# Designing a nanobody against an AB hydrolase-1 domain-containing protein

The target is an AB hydrolase-1 domain-containing protein from Bacteroidota.

Target sequence: MVIKEIKEKNSELDFKHLILIGHSNGGDMTVLFAQKYPDLVDKIISLDNRRMKIPRTIHPKIYSLRSMDQPADEGVLPTIEEQQKFEMTIIKLNNTIHNDMNDNGSRKQKREINNYILSFLNN

Starting nanobody, numbered sequentially like the target: QVQLVESGGGLVQAGGSLRLSCAASGNLSSLIPIGWYRQTPGSQRELVATIIIISGDPAGNTNYVDSVKGRFTISGDNAKNTVYLQMSSLKPEDTAVYYCNLRQNRRGQPGRVSYWGQGTQVTVSS

Folding the sequences together gives this model.
Amino acid sequence: MVIKEIKEKNSELDFKHLILIGHSNGGDMTVLFAQKYPDLVDKIISLDNRRMKIPRTIHPKIYSLRSMDQPADEGVLPTIEEQQKFEMTIIKLNNTIHNDMNDNGSRKQKREINNYILSFLNN
Amino acid sequence: QVQLVESGGGLVQAGGSLRLSCAASGNLSSLIPIGWYRQTPGSQRELVATIIIISGDPAGNTNYVDSVKGRFTISGDNAKNTVYLQMSSLKPEDTAVYYCNLRQNRRGQPGRVSYWGQGTQVTVSS
């Protein structure tokens, strides 16, 4: 509803190329949103979502950062073969735990995560 | 336009080591998924190992198929636009032509463009 109203008032805005970014449960919500509205979403950048199966799709483009300490539920992450087939980018952070992937992380951790996110946005 | 050139193949006895190189040139993006594949006659190319290289991060993110874990190491040198496959504890079953593959996005289009090298022969004798 809100997106529909904004589109009607702001014809210059492009609402068919959304980029969704979320951490943990927020990451799972980006996955659910893209499943429901795939034509609206250009990219998903999921920070350590653990519950919802990450879409095996070339479009939207799929990027995910994974923590060192909390594995995802079975079936959430793609196999190496699926990553190649669907051109998915899954990056494991070697020095960052799940709970540091937000405002609680160190300056160095935040910088690393932000650099990856910038790379995904430009890719 | 991207070109890939593999090198470092050869004949080696079982238990030996080889280091393959894949030199990339041309218009490379800032995020580069690179894979090594291998192929025996009459079969399709099969994945061996992958690395995702991002500008400013020479370590890359690596993955391996089960049959080579612990024996093969993929690495990158962004200054030279080169990816390596260090193969150790080689077995006759590793005999194949090894191909380097690079996949990168094209601006404004879904999907990645795939580039292949010419291949380099690895022969492991018993």
């Amino acid at each position: 509803m809100v997106i529909k109203e904004i589109k009607e008032k702001n014809s210059e805005l492009d609402f068919k190329h959304l980029i969704l970014i979320g951490h943990s449960n927020g990451g799972d919500m980006t996955v659910l949103f893209a499943q429901k509205y795939p034509d609206l979403v250009d990219k998903i950048i999921s920070l350590d979502n653990r519950r919802m199966k990450i879409p095996r799709t070339i479009h939207p483009k799929i990027y995910s950062l994974r923590s060192m300490d909390q594995p995802a539920d079975e079936g959430v992450l793609p196999t190496i073969e699926e990553q190649q087939k669907f051109e998915m980018t899954i990056i494991k952070l070697n020095n960052t735990i799940h709970n540091d992937m937000n405002d609680n992380g160190s300056r160095k951790q935040k910088r690393e995560i932000n650099n990856y996110i910038l790379s995904f946005l430009n890719n | 336009q991207v070109q890939l050139v593999e090198s470092g193949g050869g004949l080696v006895q079982a238990g030996g080591s080889l280091r393959l190189s894949c030199a990339a040139s041309g218009n490379l993006s800032s995020l580069i998924p690179i894979g090594w594949y291998r192929q025996t006659p009459g079969s399709q190319r099969e994945l061996v190992a992958t690395i995702i290289i991002i500008s400013g991060d020479p370590a890359g993110n690596t993955n391996y198929v089960d049959s080579v874990k612990g024996r093969f190491t993929i690495s990158g040198d962004n200054a030279k636009n080169t990816v390596y496959l260090q193969m150790s504890s080689l077995k006759p079953e590793d005999t194949a032509v090894y191909y380097c593959n690079l996949r990168q996005n094209r601006r404004g289009q879904p999907g990645r463009v795939s580039y292949w090298g010419q291949g380099t022969q690895v022969t492991v004798s018993s």

Every structure and binding outcome described here is a computational prediction, not a measurement.

## D to I at position 57

In the starting design, binder D57 in CDR2 forms a hydrogen bond with Y116, on a helix of the target. With isoleucine in its place, predicted binding is stronger, and this variant becomes the best design so far.

I57 gives up the hydrogen bond and rests against target N115 and Y116. The likely reason for the gain is that an uncharged side chain covers this surface more comfortably than a carboxylate, which is costly to strip of water.

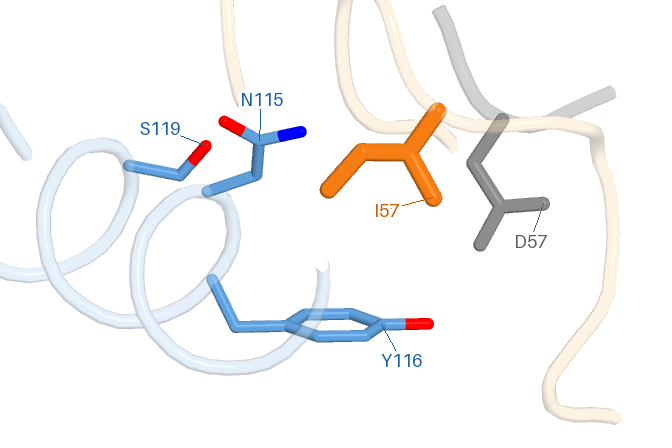
D to I at position 57 beside target N115, Y116 and S119, with the old side chain gray, the new one orange and target residues blue. Dashes in these pictures mark polar contacts in a single prediction; the discussion ignores those that don't recur across predictions.

## L to I at 31, I to L at 52, I to L at 57 and R to T at 103

Binder L31 in CDR1 lies against target F120 and N123. In CDR2, I52 grazes the target strand at T89, I90 and I91, while I57 meets N115 and Y116. R103 in CDR3 hydrogen-bonds to the backbone of target Q84. The computed outcome of replacing all four is strongly negative for binding, and the variant is dropped.

No reliable binding arrangement emerges, so there are no new contacts to interpret. Leucine and isoleucine branch at different atoms and need not fit the same space, but no single substitution can be blamed.

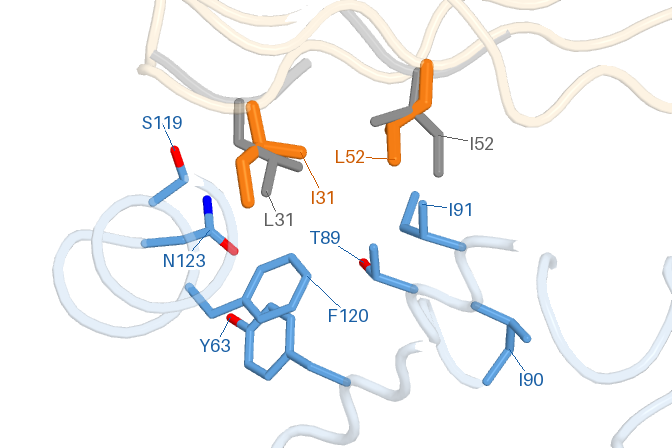
L to I at position 31 and I to L at position 52, with target T89, I91, F120 and N123.

## L to Y at 31 and G to R at 111

Binder L31 contacts target F120 and N123, while G111 in CDR3 only brushes target I58 and E87. In the prediction, the pair of substitutions seems to help binding, and both are carried forward.

Y31 holds no lasting contact. R111, however, lies along target I58 and E87, forms a salt bridge with E87 and hydrogen-bonds to the backbone of K85. Binder R112 trades its hydrogen bond to target T89 for one to Y63, and approaches the similarly charged K61. The new arginine is the more plausible source of the gain, although it is not tested alone.

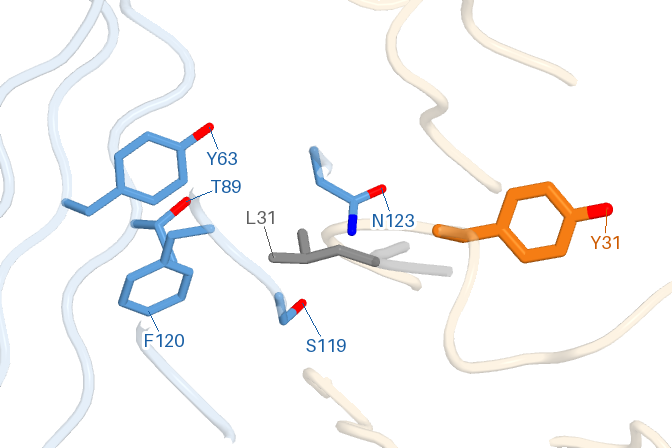
L to Y at position 31, with target Y63, T89, F120 and N123.

## I to V at 54 and S to R at 55

In CDR2, binder I54 sits against target Y116 and S119, and S55 lightly touches N115. The two substitutions are evaluated together for their effect on binding, and the predicted call is unfavorable. Neither is kept.

V54 still meets Y116 but no longer reaches S119, and R55 finds no stable partner. Reduced coverage of the helix or an unpaired charge could each contribute.

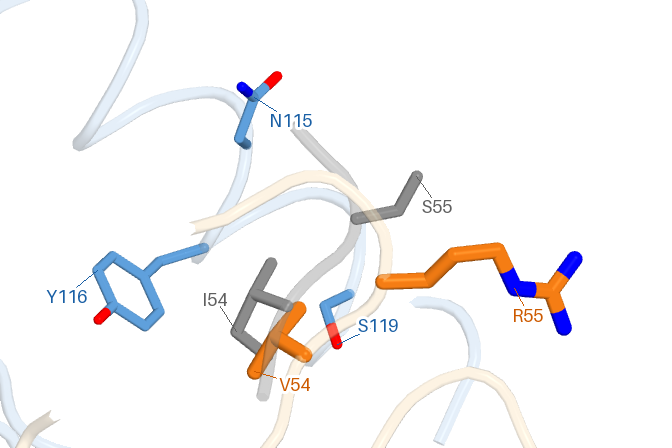
I to V at position 54 and S to R at position 55, with target N115, Y116 and S119.

## S to L at 29 and I to V at 52

Binder S29 in CDR1 skims target N123, and I52 lies against target I91. As far as modelled binding goes, this pair is detrimental, so the best design so far stands.

L29 is as marginal a contact as the serine. V52 loses hold of I91, and binder R111 loses its hydrogen bond to the target K85 backbone. Valine is one carbon shorter than isoleucine and may simply fail to reach the strand.

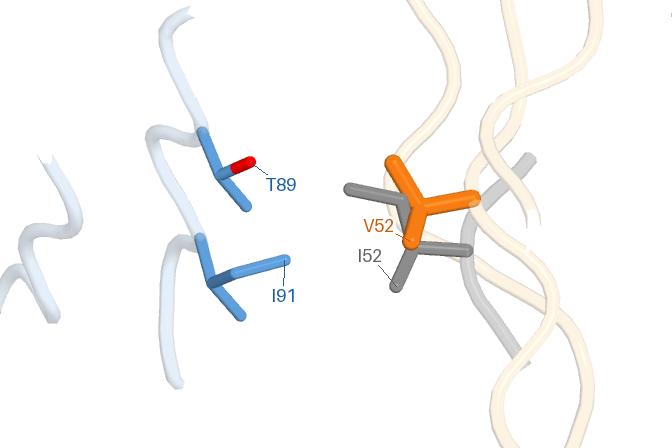
I to V at position 52, with target T89 and I91.

## N to W at position 105

Binder N105 in CDR3 rests against N123, the last residue of the target chain. With tryptophan in place, binding is predicted to be weaker than for the best design so far, and the asparagine stays.

W105 touches target K43 and K61 as well as N123, so a wider contact is not necessarily a better one. This polar, charged patch probably suits a small amide better than a bulky aromatic ring.

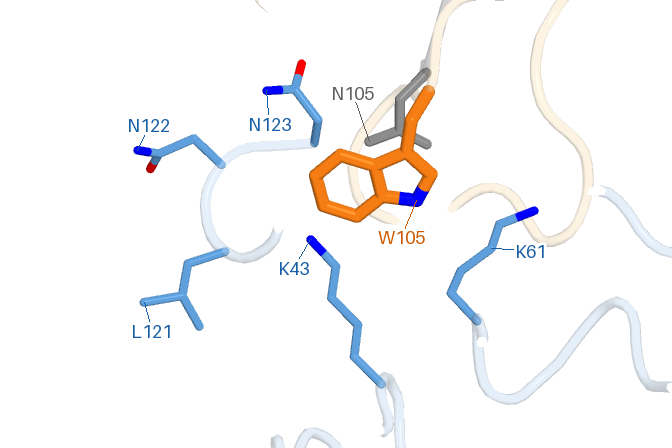
N to W at position 105, with target K43, K61 and N123.

## I to L at position 57

Binder I57 now contacts target E112, N115 and Y116. Computed against the best design so far, leucine here is flat for binding, and isoleucine is retained.

L57 meets the same target residues, although binder framework residues L47 and N63 lose contact with target I80. The site appears to accept either branching pattern. This substitution alone is therefore unlikely to explain the earlier variant that had no reliable binding arrangement.

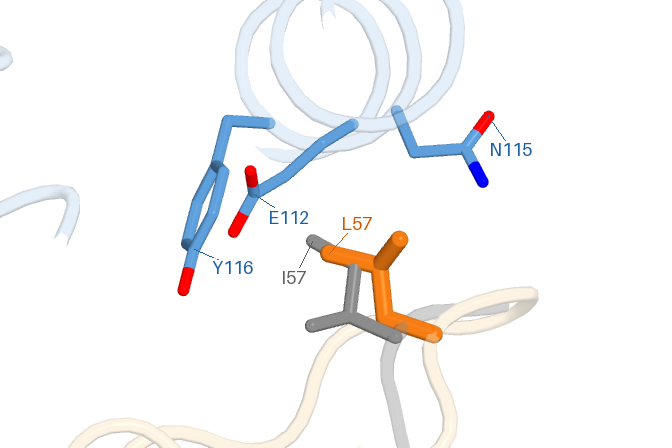
I to L at position 57, with target E112, N115 and Y116.

## R to Q at position 103

At this stage, binder R103 makes only glancing contact with target Q84 and E87. Glutamine seems binding-neutral in the prediction and is not adopted.

Q103 just grazes E87. Binder I32 gains contact with target T89 and F120, and binder Y37 with Q84, while R111 and R112 lose hydrogen bonds to the target backbone. These shifts may offset one another, and the charge at position 103 appears dispensable.

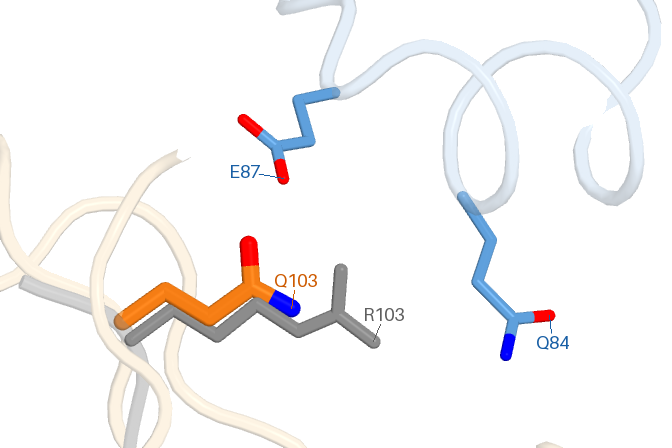
R to Q at position 103, with target Q84 and E87.

## I to T at position 52

Binder I52 makes a hydrophobic contact with target I91. Threonine is evaluated here alone, and the computed call is unfavorable, so isoleucine stays.

Like valine, T52 fails to maintain contact with the target. Threonine keeps the branch near the backbone but is shorter and more polar. Both results suggest that position 52 needs enough nonpolar length to reach I91.

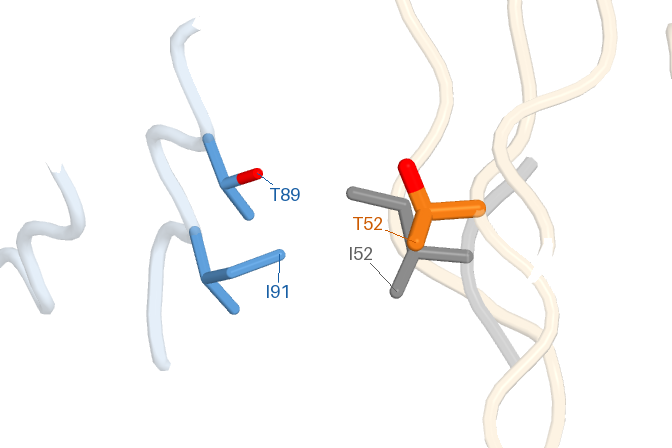
I to T at position 52, with target T89 and I91.

## S to T at 29, I to V at 34, I to V at 54 and R to V at 106

Binder S29 brushes target N123, and I54 contacts Y116 and S119. I34 in CDR1 and R106 in CDR3 have no regular target partner. For predicted binding, the combination is detrimental and is discarded.

T29 remains marginal, V34 and V106 stay clear of the target, and V54 again loses S119. That loss is a possible cause, but the other substitutions could alter the shape of the loops without touching the target.

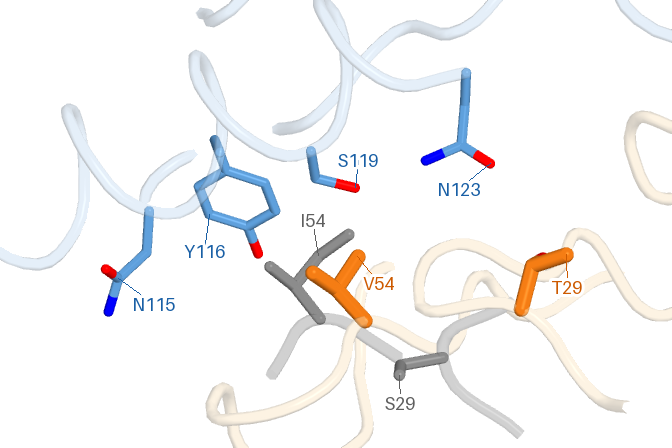
I to V at position 54 and S to T at position 29, with target Y116, S119 and N123.

## Y to L at 31, I to V at 54, I to S at 57 and R to H at 111

Binder Y31 has no persistent contact, while I54 and I57 cover the target helix at E112, N115, Y116 and S119. R111 engages target I58, K85 and E87. With all four substitutions in place, predicted binding is about the same as for the best design so far, which remains unchanged.

L31 regains target F120 and N123 and also meets T89. V54 keeps only Y116, while S57 touches Y116 and hydrogen-bonds to N115. H111 keeps I58 but has a hydrogen bond to E87 instead of the salt bridge. Gains at position 31 may balance losses elsewhere. Valine at 54 is evidently tolerable in some combinations.

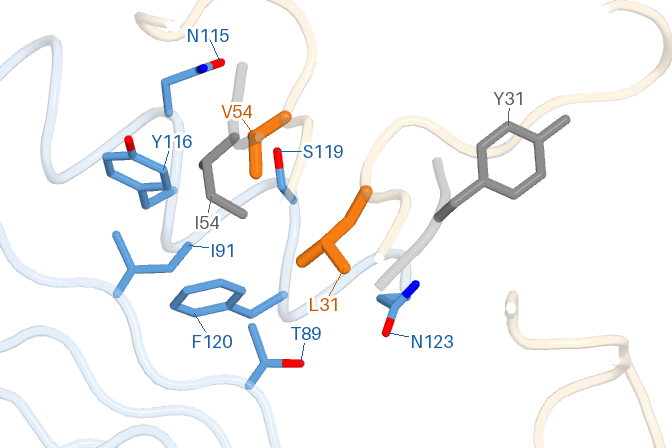
Y to L at position 31 and I to V at position 54, with the old binder overlaid on the new pose near target T89, Y116, S119, F120 and N123.

## S to D at position 30

Binder S30 in CDR1 makes faint contact with target N123. The computed outcome for aspartate is flat for binding, and it is not carried forward.

D30 settles on no target residue, so its charge probably stays in water at little cost or benefit. New contacts from binder Y37 to target Q84 and binder V65 to target I80 bring no net predicted gain.

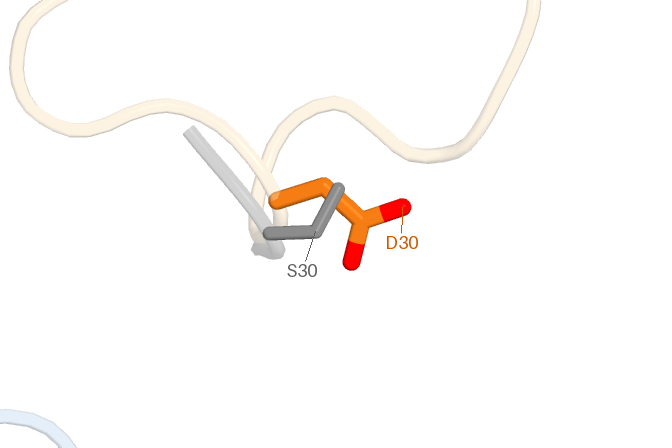
S to D at position 30, with no target residue close enough to be drawn.

## I to V at 54, S to R at 55, I to V at 57 and R to H at 111

Binder I54, S55 and I57 face the target helix around N115 and Y116, while R111 holds the salt bridge to target E87. In the model, this set seems to hurt binding severely, and it is dropped.

V54 and V57 touch only Y116, R55 has no stable partner, and H111 again replaces the salt bridge with a hydrogen bond. Weakening two patches at once may explain the large drop. The earlier neutral variant also has V54 and H111, but it combines them with L31, S55 and S57, so these two substitutions are not decisive in every setting.

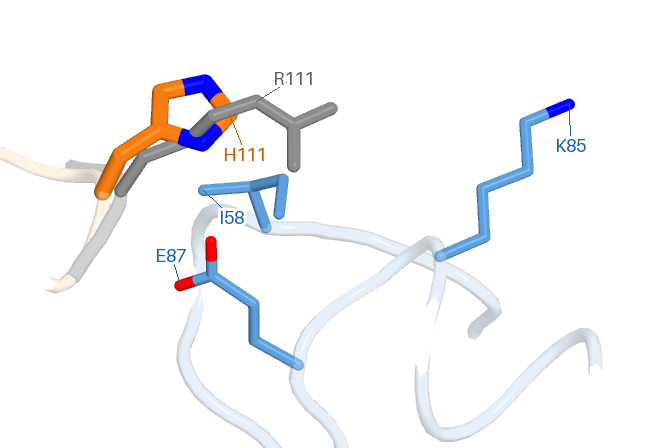
R to H at position 111, with target I58, K85 and E87.

## S to N at 30, Y to L at 31, P to V at 33 and Q to Y at 109

Binder S30 grazes target N123. Y31 and P33 in CDR1 and Q109 in CDR3 make no consistent contact. Evaluated together, the substitutions receive a favorable call for predicted binding, and this variant becomes the best design so far.

N30 hydrogen-bonds to the backbone of target S119, and L31 returns to F120 and N123. V33 only skims Q84, and Y109 has no regular partner. Binder N105 recovers a hydrogen bond to target N123, while R112 moves from target Y63 back to T89 and away from the positive charge of K61. A better CDR1 fit is a plausible explanation, but no substitution is isolated.

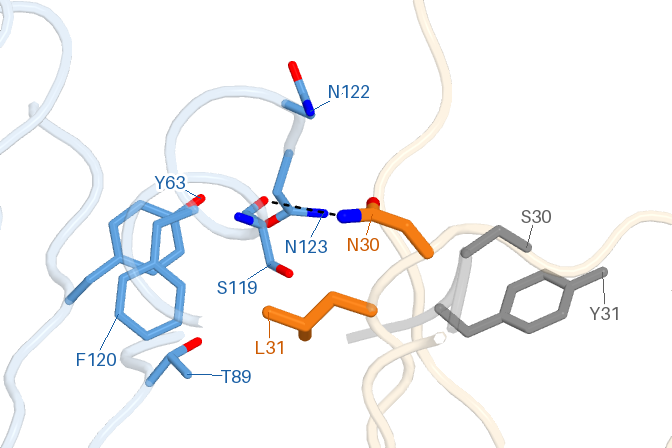
Y to L at position 31 and S to N at position 30, with target T89, S119, F120 and N123.

## N to Q at position 30

Binder N30 hydrogen-bonds to the backbone of target S119. As far as predicted binding goes, glutamine is neutral, and asparagine is kept.

Q30 rests against S119 and hydrogen-bonds to its side chain instead, while binder R111 loses its bond to the target K85 backbone. Either amide seems able to serve here.

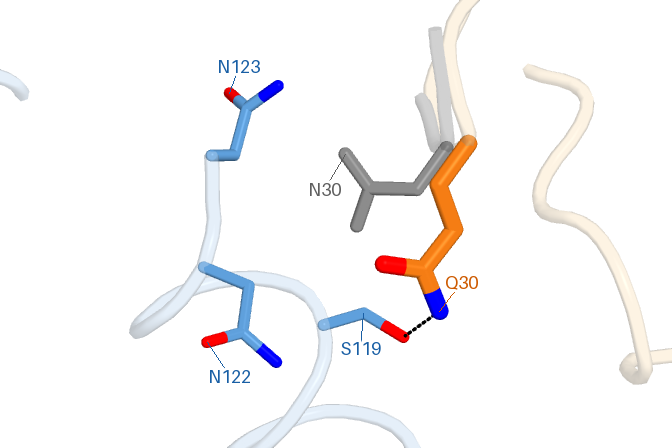
N to Q at position 30, with target S119, N122 and N123.

## The final design

The best design overall carries S to N at 30, P to V at 33, D to I at 57, Q to Y at 109 and G to R at 111, with position 31 back at leucine. It is predicted to bind far better than the start, and its interface is modelled with confidence.

Final sequence: QVQLVESGGGLVQAGGSLRLSCAASGNLSNLIVIGWYRQTPGSQRELVATIIIISGIPAGNTNYVDSVKGRFTISGDNAKNTVYLQMSSLKPEDTAVYYCNLRQNRRGYPRRVSYWGQGTQVTVSS

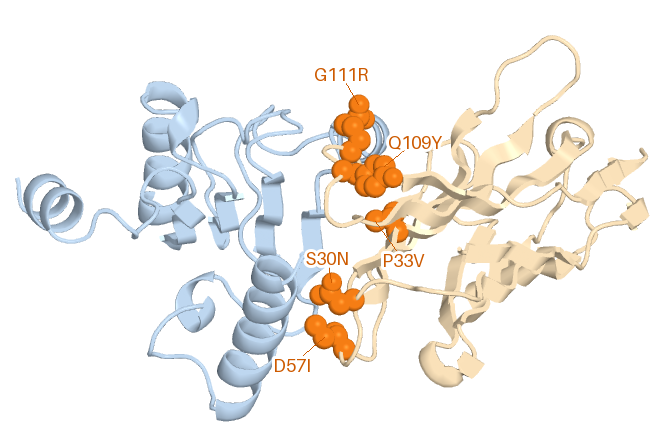
The whole final complex, with the target pale blue, the binder pale orange and side chains that differ from the start shown as orange spheres.

## What this target wants from a binder

The predictions favor nonpolar side chains over the target's strand and last helix: binder I52 against T89 and I91, I54 against Y116, isoleucine or leucine at 57 against N115 and Y116, and L31 against F120. The framework contributes too, with binder L47, T50 and N63 at target I80, and binder N61 at target I91 and the K92 backbone.

Around these contacts, the predictions favor well-placed polar groups. Binder R111 pairs with target E87, R112 bonds to E87 and T89, an amide at 30 reaches S119, and N105 bonds to N123.

They disfavor shortening I52, restoring aspartate at 57 and placing tryptophan at 105. Trimming I54 and I57 to valine while adding R55 and giving up R111 is strongly disfavored, although that evidence applies to the combination and not to each substitution.